# Side-chain substitutions in a minibinder against a Bacillaceae transcriptional regulator

The target was a transcriptional regulator from Bacillaceae, possibly a single domain of it.

Target sequence: MFFINLDKQERKKLIKIIEKHLKNYNNYKVAAINIKEQIERLLPTQRSTESTKMDYPTDSFKKLENELAEVEVLMESIERAVAELSPVEKEFIKYRYFNNWSINKSAMEIGYNDKALFTIRNQAMDKLIISMGGLMFTELPEETRKIN

Starting minibinder: MSRIARQVLDEKSREFEVTPGQYERVRRKLEKYDAELKREYGGSLTDEELRDMVKDFVLENRFSELDGPDEDDEEEQ

All structures and effects on binding were computed rather than measured, and are at best plausible estimates.

## Round 1: Pro20 to Lys, Leu50 to Lys, Lys55 to Arg, Glu75 to Asp

Predicted affinity rose, and this variant became the incumbent, the best design so far. In binder helix 3, Arg55 packed against target Asn104 as lysine had, but lacked its hydrogen bond there and its salt bridge to target Asp114. The other three positions made no steady contact before or after, leaving the gain unexplained.

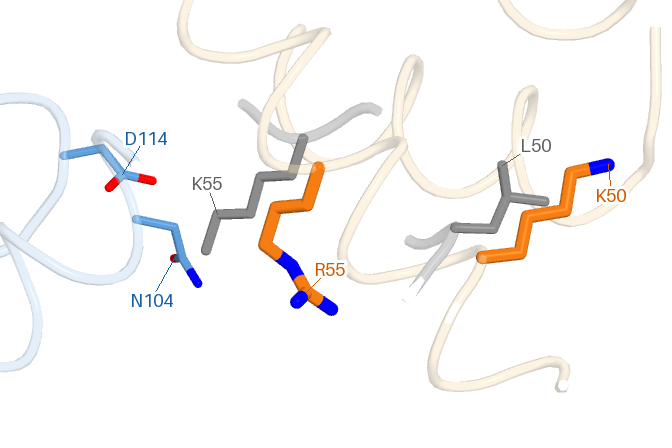
Lys55 to Arg and Leu50 to Lys with target Asn104 and Asp114, showing old side chains in gray, new ones in orange and target residues in blue. Dashes in these pictures mark polar contacts in a single prediction; the text follows the consensus of the predictions, so the two can differ.

## Round 2: Arg62 to Ile, Phe63 to Met

The variant was predicted to bind more tightly, and both substitutions were carried forward. Met63, in helix 3, lay against target Ile103 and Phe118 just as phenylalanine had, while position 62 remained without steady contact. Flexible methionine may suit this hydrophobic patch, but neither substitution could be credited alone.

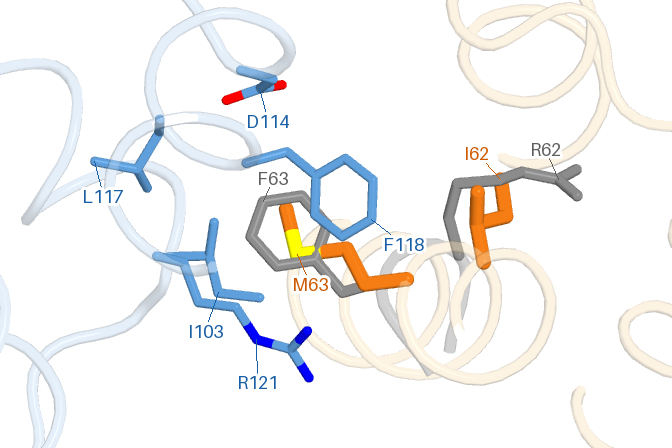
Phe63 to Met and Arg62 to Ile with target Ile103, Phe118 and Arg121.

## Round 3: Glu65 to Asp, Asp67 to Asn

Predicted affinity fell sharply, so the incumbent stayed. Binder Asp67, late in helix 3, had formed salt bridges with target Arg11 and Arg121; neutral asparagine kept only the packing against target Lys12. Since neither residue at 65 made steady contact, the lost charge was the likelier cause.

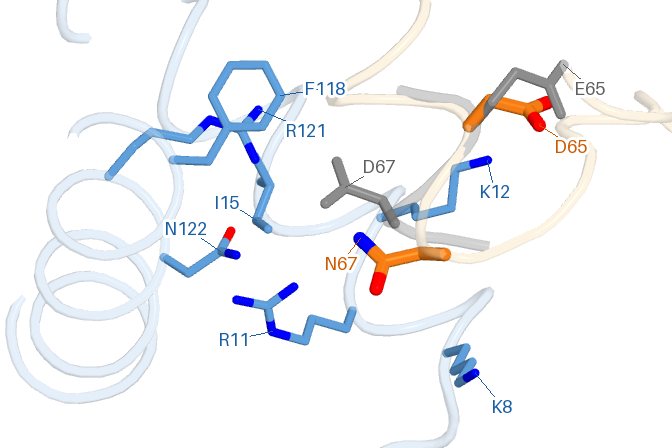
Asp67 to Asn and Glu65 to Asp with target Arg11, Lys12 and Arg121.

## Round 4: Glu15 to Pro, Leu59 to Asp, Pro69 to Arg, Glu71 to Arg

These substitutions were predicted to destabilize the complex greatly and were discarded. Binder Leu59 had packed against target Ile103 and Asp114, and aspartate put a like charge beside the latter. Pro15 removed a similar repulsion but may have distorted helix 1. The new loop arginines, facing a lysine-rich surface, made little or no contact.

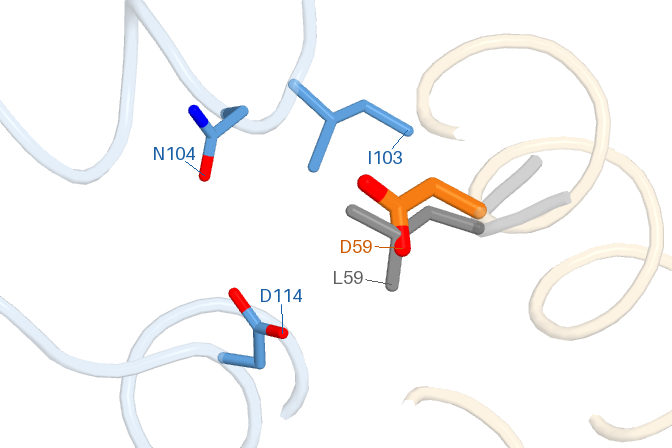
Leu59 to Asp with target Ile103, Asn104 and Asp114.

## Round 5: Asp56 to Pro, Leu59 to Phe, Leu66 to Ile, Asp67 to Thr

The variant was predicted to bind far more weakly and was dropped. It could not be placed reliably on the target, so its contacts were unknown. Removing both aspartates sacrificed their salt bridges to target arginines, and proline may have disrupted helix 3.

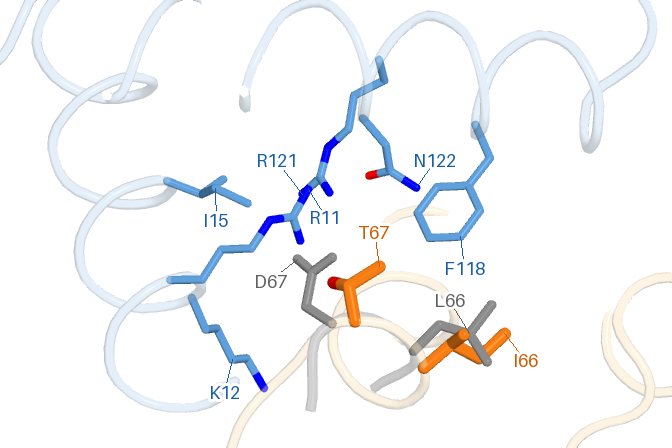
Asp67 to Thr and Leu66 to Ile, overlaid on the incumbent's pose, with target Arg11, Phe118 and Arg121.

## Round 6: Asp67 to Glu, Asp70 to His

Predicted affinity fell, and neither substitution was kept. Binder Glu67 retained the salt bridge to target Arg121 but lost the one to Arg11, suggesting that length mattered as well as charge. In the following loop, His70 gave up aspartate's salt bridges to target Lys12 and Lys16, an equally plausible cost.

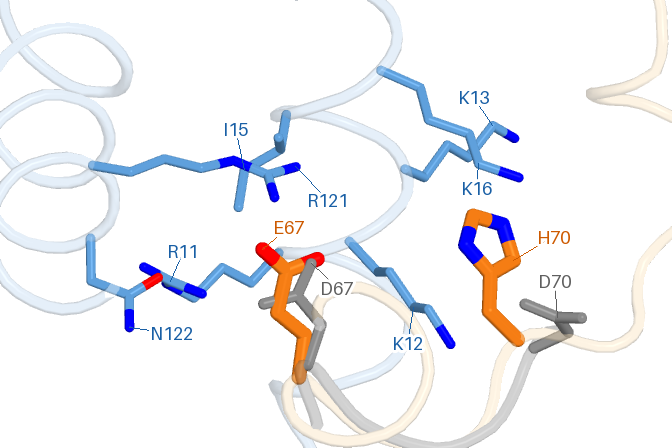
Asp67 to Glu and Asp70 to His with target Arg11, Lys12, Lys16 and Arg121.

## Round 7: Met63 to Thr, Pro69 to Tyr

This pair was predicted to destabilize the complex and was rejected. Binder Thr63 still met target Phe118 but no longer Ile103, perhaps being too short and polar for the patch. Tyr69 only grazed target Gln9, against which proline had packed.

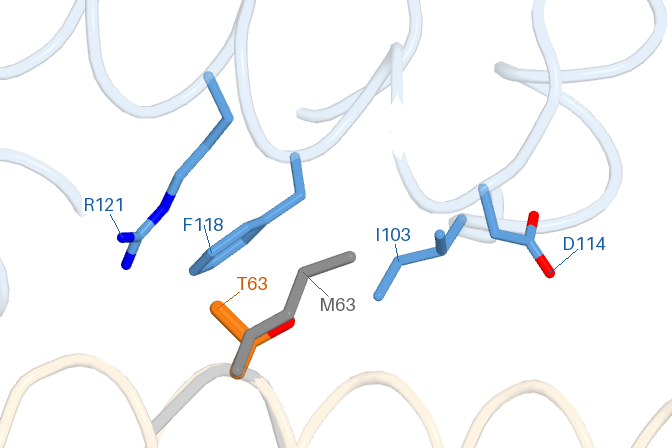
Met63 to Thr with target Ile103 and Phe118.

## Round 8: Lys12 to His, Glu65 to Gln

Predicted affinity was essentially unchanged, and the incumbent remained. Lys12 in binder helix 1 had formed a salt bridge with target Asp114, which histidine merely brushed. Gln65 added only a glancing contact, so that bridge appeared to contribute little.

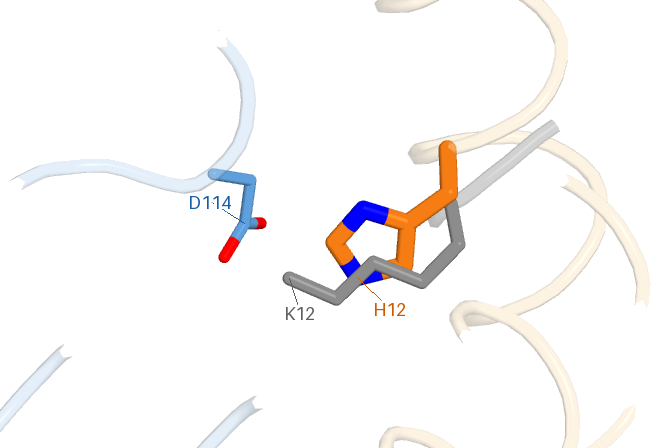
Binder Lys12 to His with target Asp114.

## Round 9: Asp56 to Glu, Gly68 to Trp

Much weaker binding was predicted, and the variant was set aside. Binder Glu56 preserved aspartate's salt bridge to target Arg96 and hydrogen bond to the Ile103 backbone. Trp68 packed against target Lys8 and Gln9 but lost glycine's backbone hydrogen bond to target Lys12, while binder Asp70 lost its salt bridges. The bulky ring had probably displaced the loop.

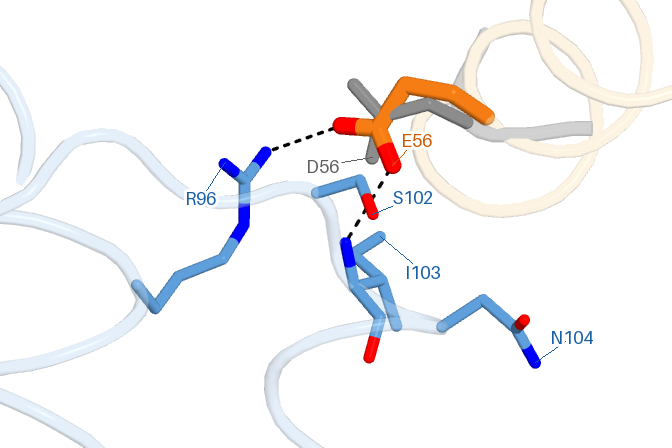
Asp56 to Glu with target Arg96, Ser102 and Ile103.

## Round 10: Glu15 to Tyr, Phe16 to Trp, Asp56 to Ile, Ser64 to Gln

Predicted affinity fell steeply, and nothing was retained. No reliable binding arrangement emerged. Isoleucine could not reproduce the polar bonds of binder Asp56, and tryptophan may have crowded the site where binder Phe16 had met target Asp114, Lys115 and Phe118.

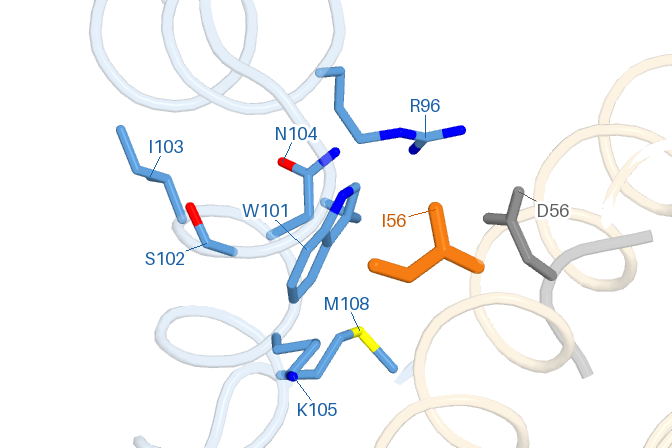
Asp56 to Ile with target Arg96, Ser102, Ile103 and Asn104.

## Round 11: Asp67 to His, Glu71 to Lys

The pair was predicted to destabilize the complex severely and was discarded. Its placement was too uncertain to assign contacts. Both substitutions removed negative charge facing a basic surface, but binder Glu71 had scarcely touched the target, making the loss of Asp67 the stronger suspect.

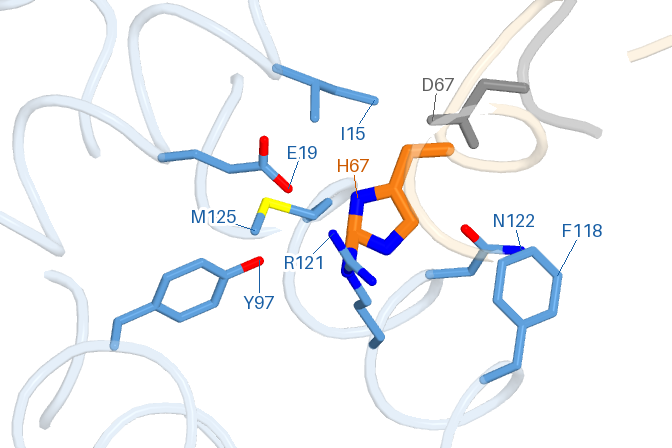
Asp67 to His with target Ile15, Phe118 and Arg121.

## Round 12: Leu59 to Trp, Glu60 to Asp, Leu66 to Lys, Asp67 to Met

The variant was predicted to bind much more weakly and was rejected. Binder Trp59 extended leucine's packing to target Phe92, Leu117 and Phe118; Asp60 still paired with target Arg96, and Lys66 still lay against Phe118. Met67, however, traded its predecessor's salt bridges for packing, and the added hydrophobic contact apparently did not compensate.

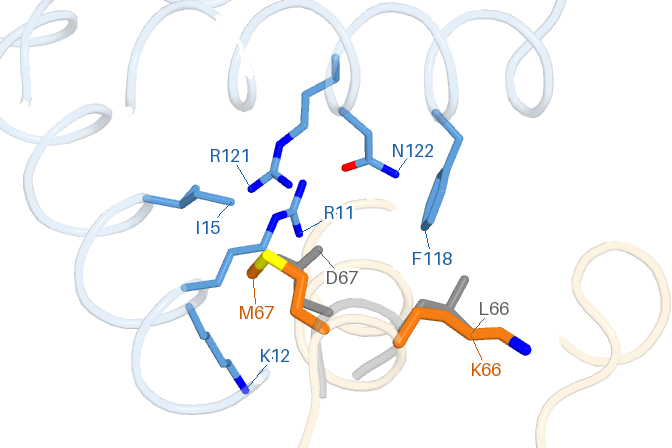
Asp67 to Met and Leu66 to Lys with target Arg11, Ile15, Phe118 and Arg121.

## Round 13: Asp56 to Asn, Ser64 to Ala, Glu65 to Ser, Glu71 to Pro

Predicted affinity held about level, leaving the incumbent in place. Binder Asn56 lost the salt bridge to target Arg96 but kept the hydrogen bond to the Ile103 backbone, and binder Asp52 gained hydrogen bonds to target Asn104. Ala64 lost serine's side-chain bond to target Lys12, while Pro71 packed against target Lys13. Gains and losses may have cancelled.

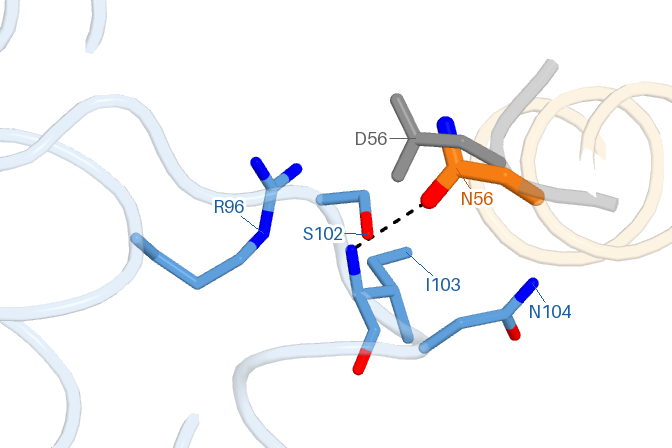
Asp56 to Asn with target Arg96, Ile103 and Asn104.

## Round 14: Phe16 to Ser, Glu65 to Trp

A large fall in predicted affinity excluded this variant. The ring of Phe16, in binder helix 1, had packed against target Asp114, Lys115 and Phe118, a surface that small, polar serine hardly reached. Trp65 only skimmed target Lys12, so the missing ring was the more probable cause.

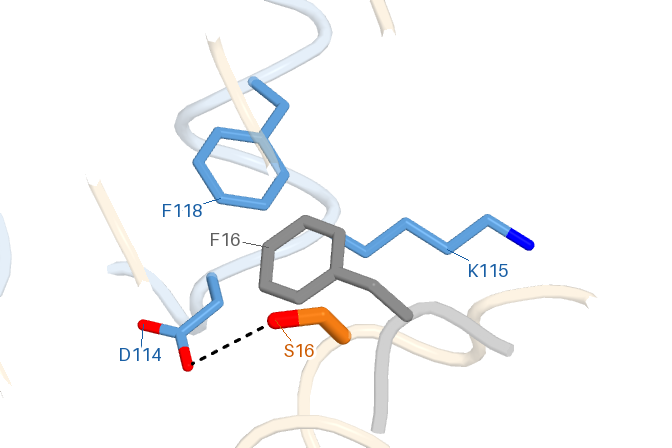
Phe16 to Ser with target Asp114, Lys115 and Phe118.

## Round 15: Lys12 to Val, Gln77 to Tyr

The variant was predicted to bind about as tightly as the incumbent, which was retained. Binder Val12 lost the salt bridge to target Asp114, but binder Arg55 formed one, possibly compensating. Terminal position 77 made no steady contact either way. Again, the binder's Lys12 seemed dispensable.

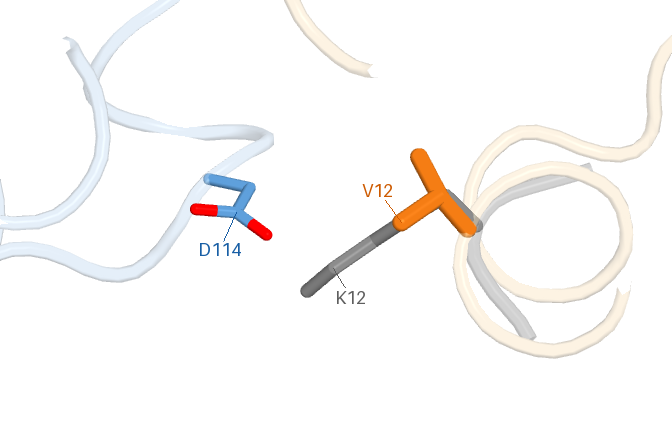
Binder Lys12 to Val with target Asp114.

## Round 16: Phe16 to Arg, Glu60 to Phe, Met63 to Glu, Asp67 to Tyr

These substitutions were predicted to destabilize the complex heavily and were dropped. No dependable pose was obtained. Charges replaced the binder's hydrophobic residues facing target Phe118, while aromatic rings replaced acids paired with target arginines, presumably mismatching both kinds of surface.

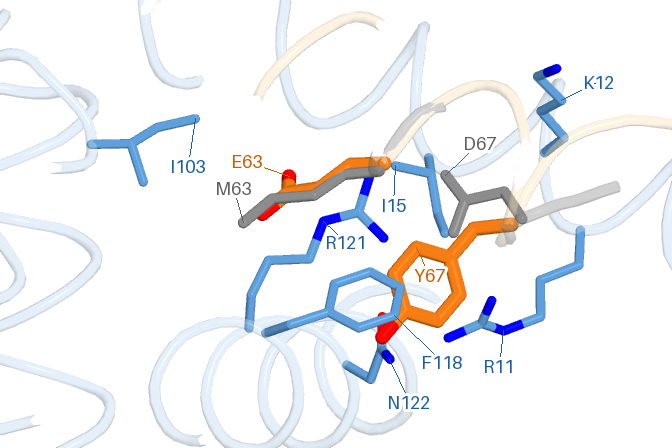
Asp67 to Tyr and Met63 to Glu, overlaid on the incumbent's pose, with target Arg11, Ile103, Phe118 and Arg121.

## Round 17: Glu17 to Lys, Asp56 to Asn

Predicted affinity rose, and this variant became the incumbent. Binder Asn56 surrendered the salt bridge to target Arg96 but hydrogen-bonded to the backbone of both Ile103 and Asn104, plausibly helped by an amide's ability to donate as well as accept. Binder Asp52 and Arg55 also gained bonds to target Asn104. Loop position 17 made no steady contact, yet Asn56 had brought no net gain among the substitutions of round 13, so the credit remained uncertain.

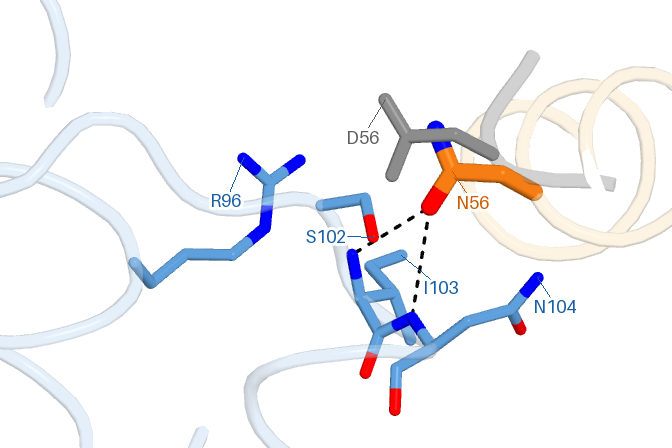
Asp56 to Asn with target Arg96, Ser102, Ile103 and Asn104.

## Round 18: Arg55 to Ala, Glu65 to Arg

The variant was predicted to bind more weakly and was not adopted. In the incumbent, binder Arg55 had hydrogen-bonded to target Asn104 and paired with Asp114; alanine did neither. Arg65 also brought positive charge close to target Lys12, so either substitution could have contributed.

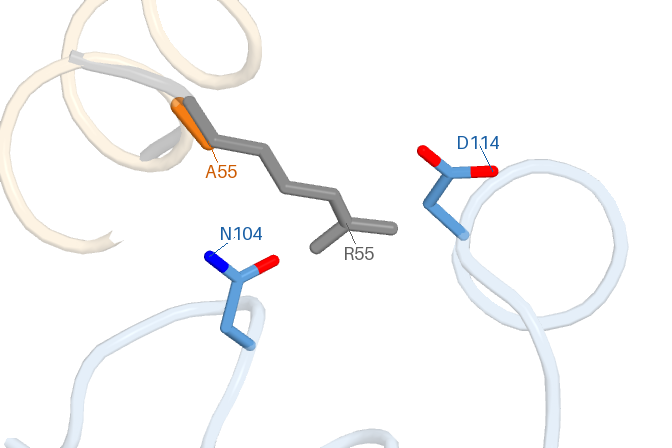
Arg55 to Ala with target Asn104 and Asp114.

## The final design and the target's preferences

The best design combined the substitutions of rounds 1, 2 and 17. It was predicted to bind far more tightly than the starting design, with a confidently modelled interface.

Final sequence: MSRIARQVLDEKSREFKVTKGQYERVRRKLEKYDAELKREYGGSLTDEEKRDMVRNFVLENIMSELDGPDEDDEDEQ

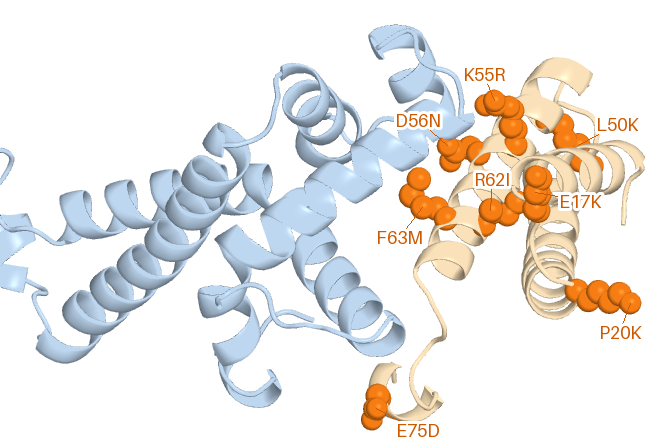
The final complex, with the target in pale blue, the binder in pale orange and side chains differing from the start as orange spheres.

Although no substitution was tested alone, the predictions favored hydrophobic binder residues around target Ile103 and Phe118: Phe16, Leu59, Met63 and Leu66. They also favored acids facing basic target residues, with Glu60 at Arg96, Asp70 at Lys12 and Lys16, and above all Asp67 between Arg11 and Arg121. Every variant replacing Asp67, even with glutamate, lost predicted affinity. Around target Asn104, they favored hydrogen bonding from binder Asp52, Arg55 and Asn56, whereas binder position 12 tolerated change.

The predictions argued against small polar or charged residues in the hydrophobic patch, proline within the binding helices, bulk at binder Gly68, and added positive charge facing the target's lysine-rich helix.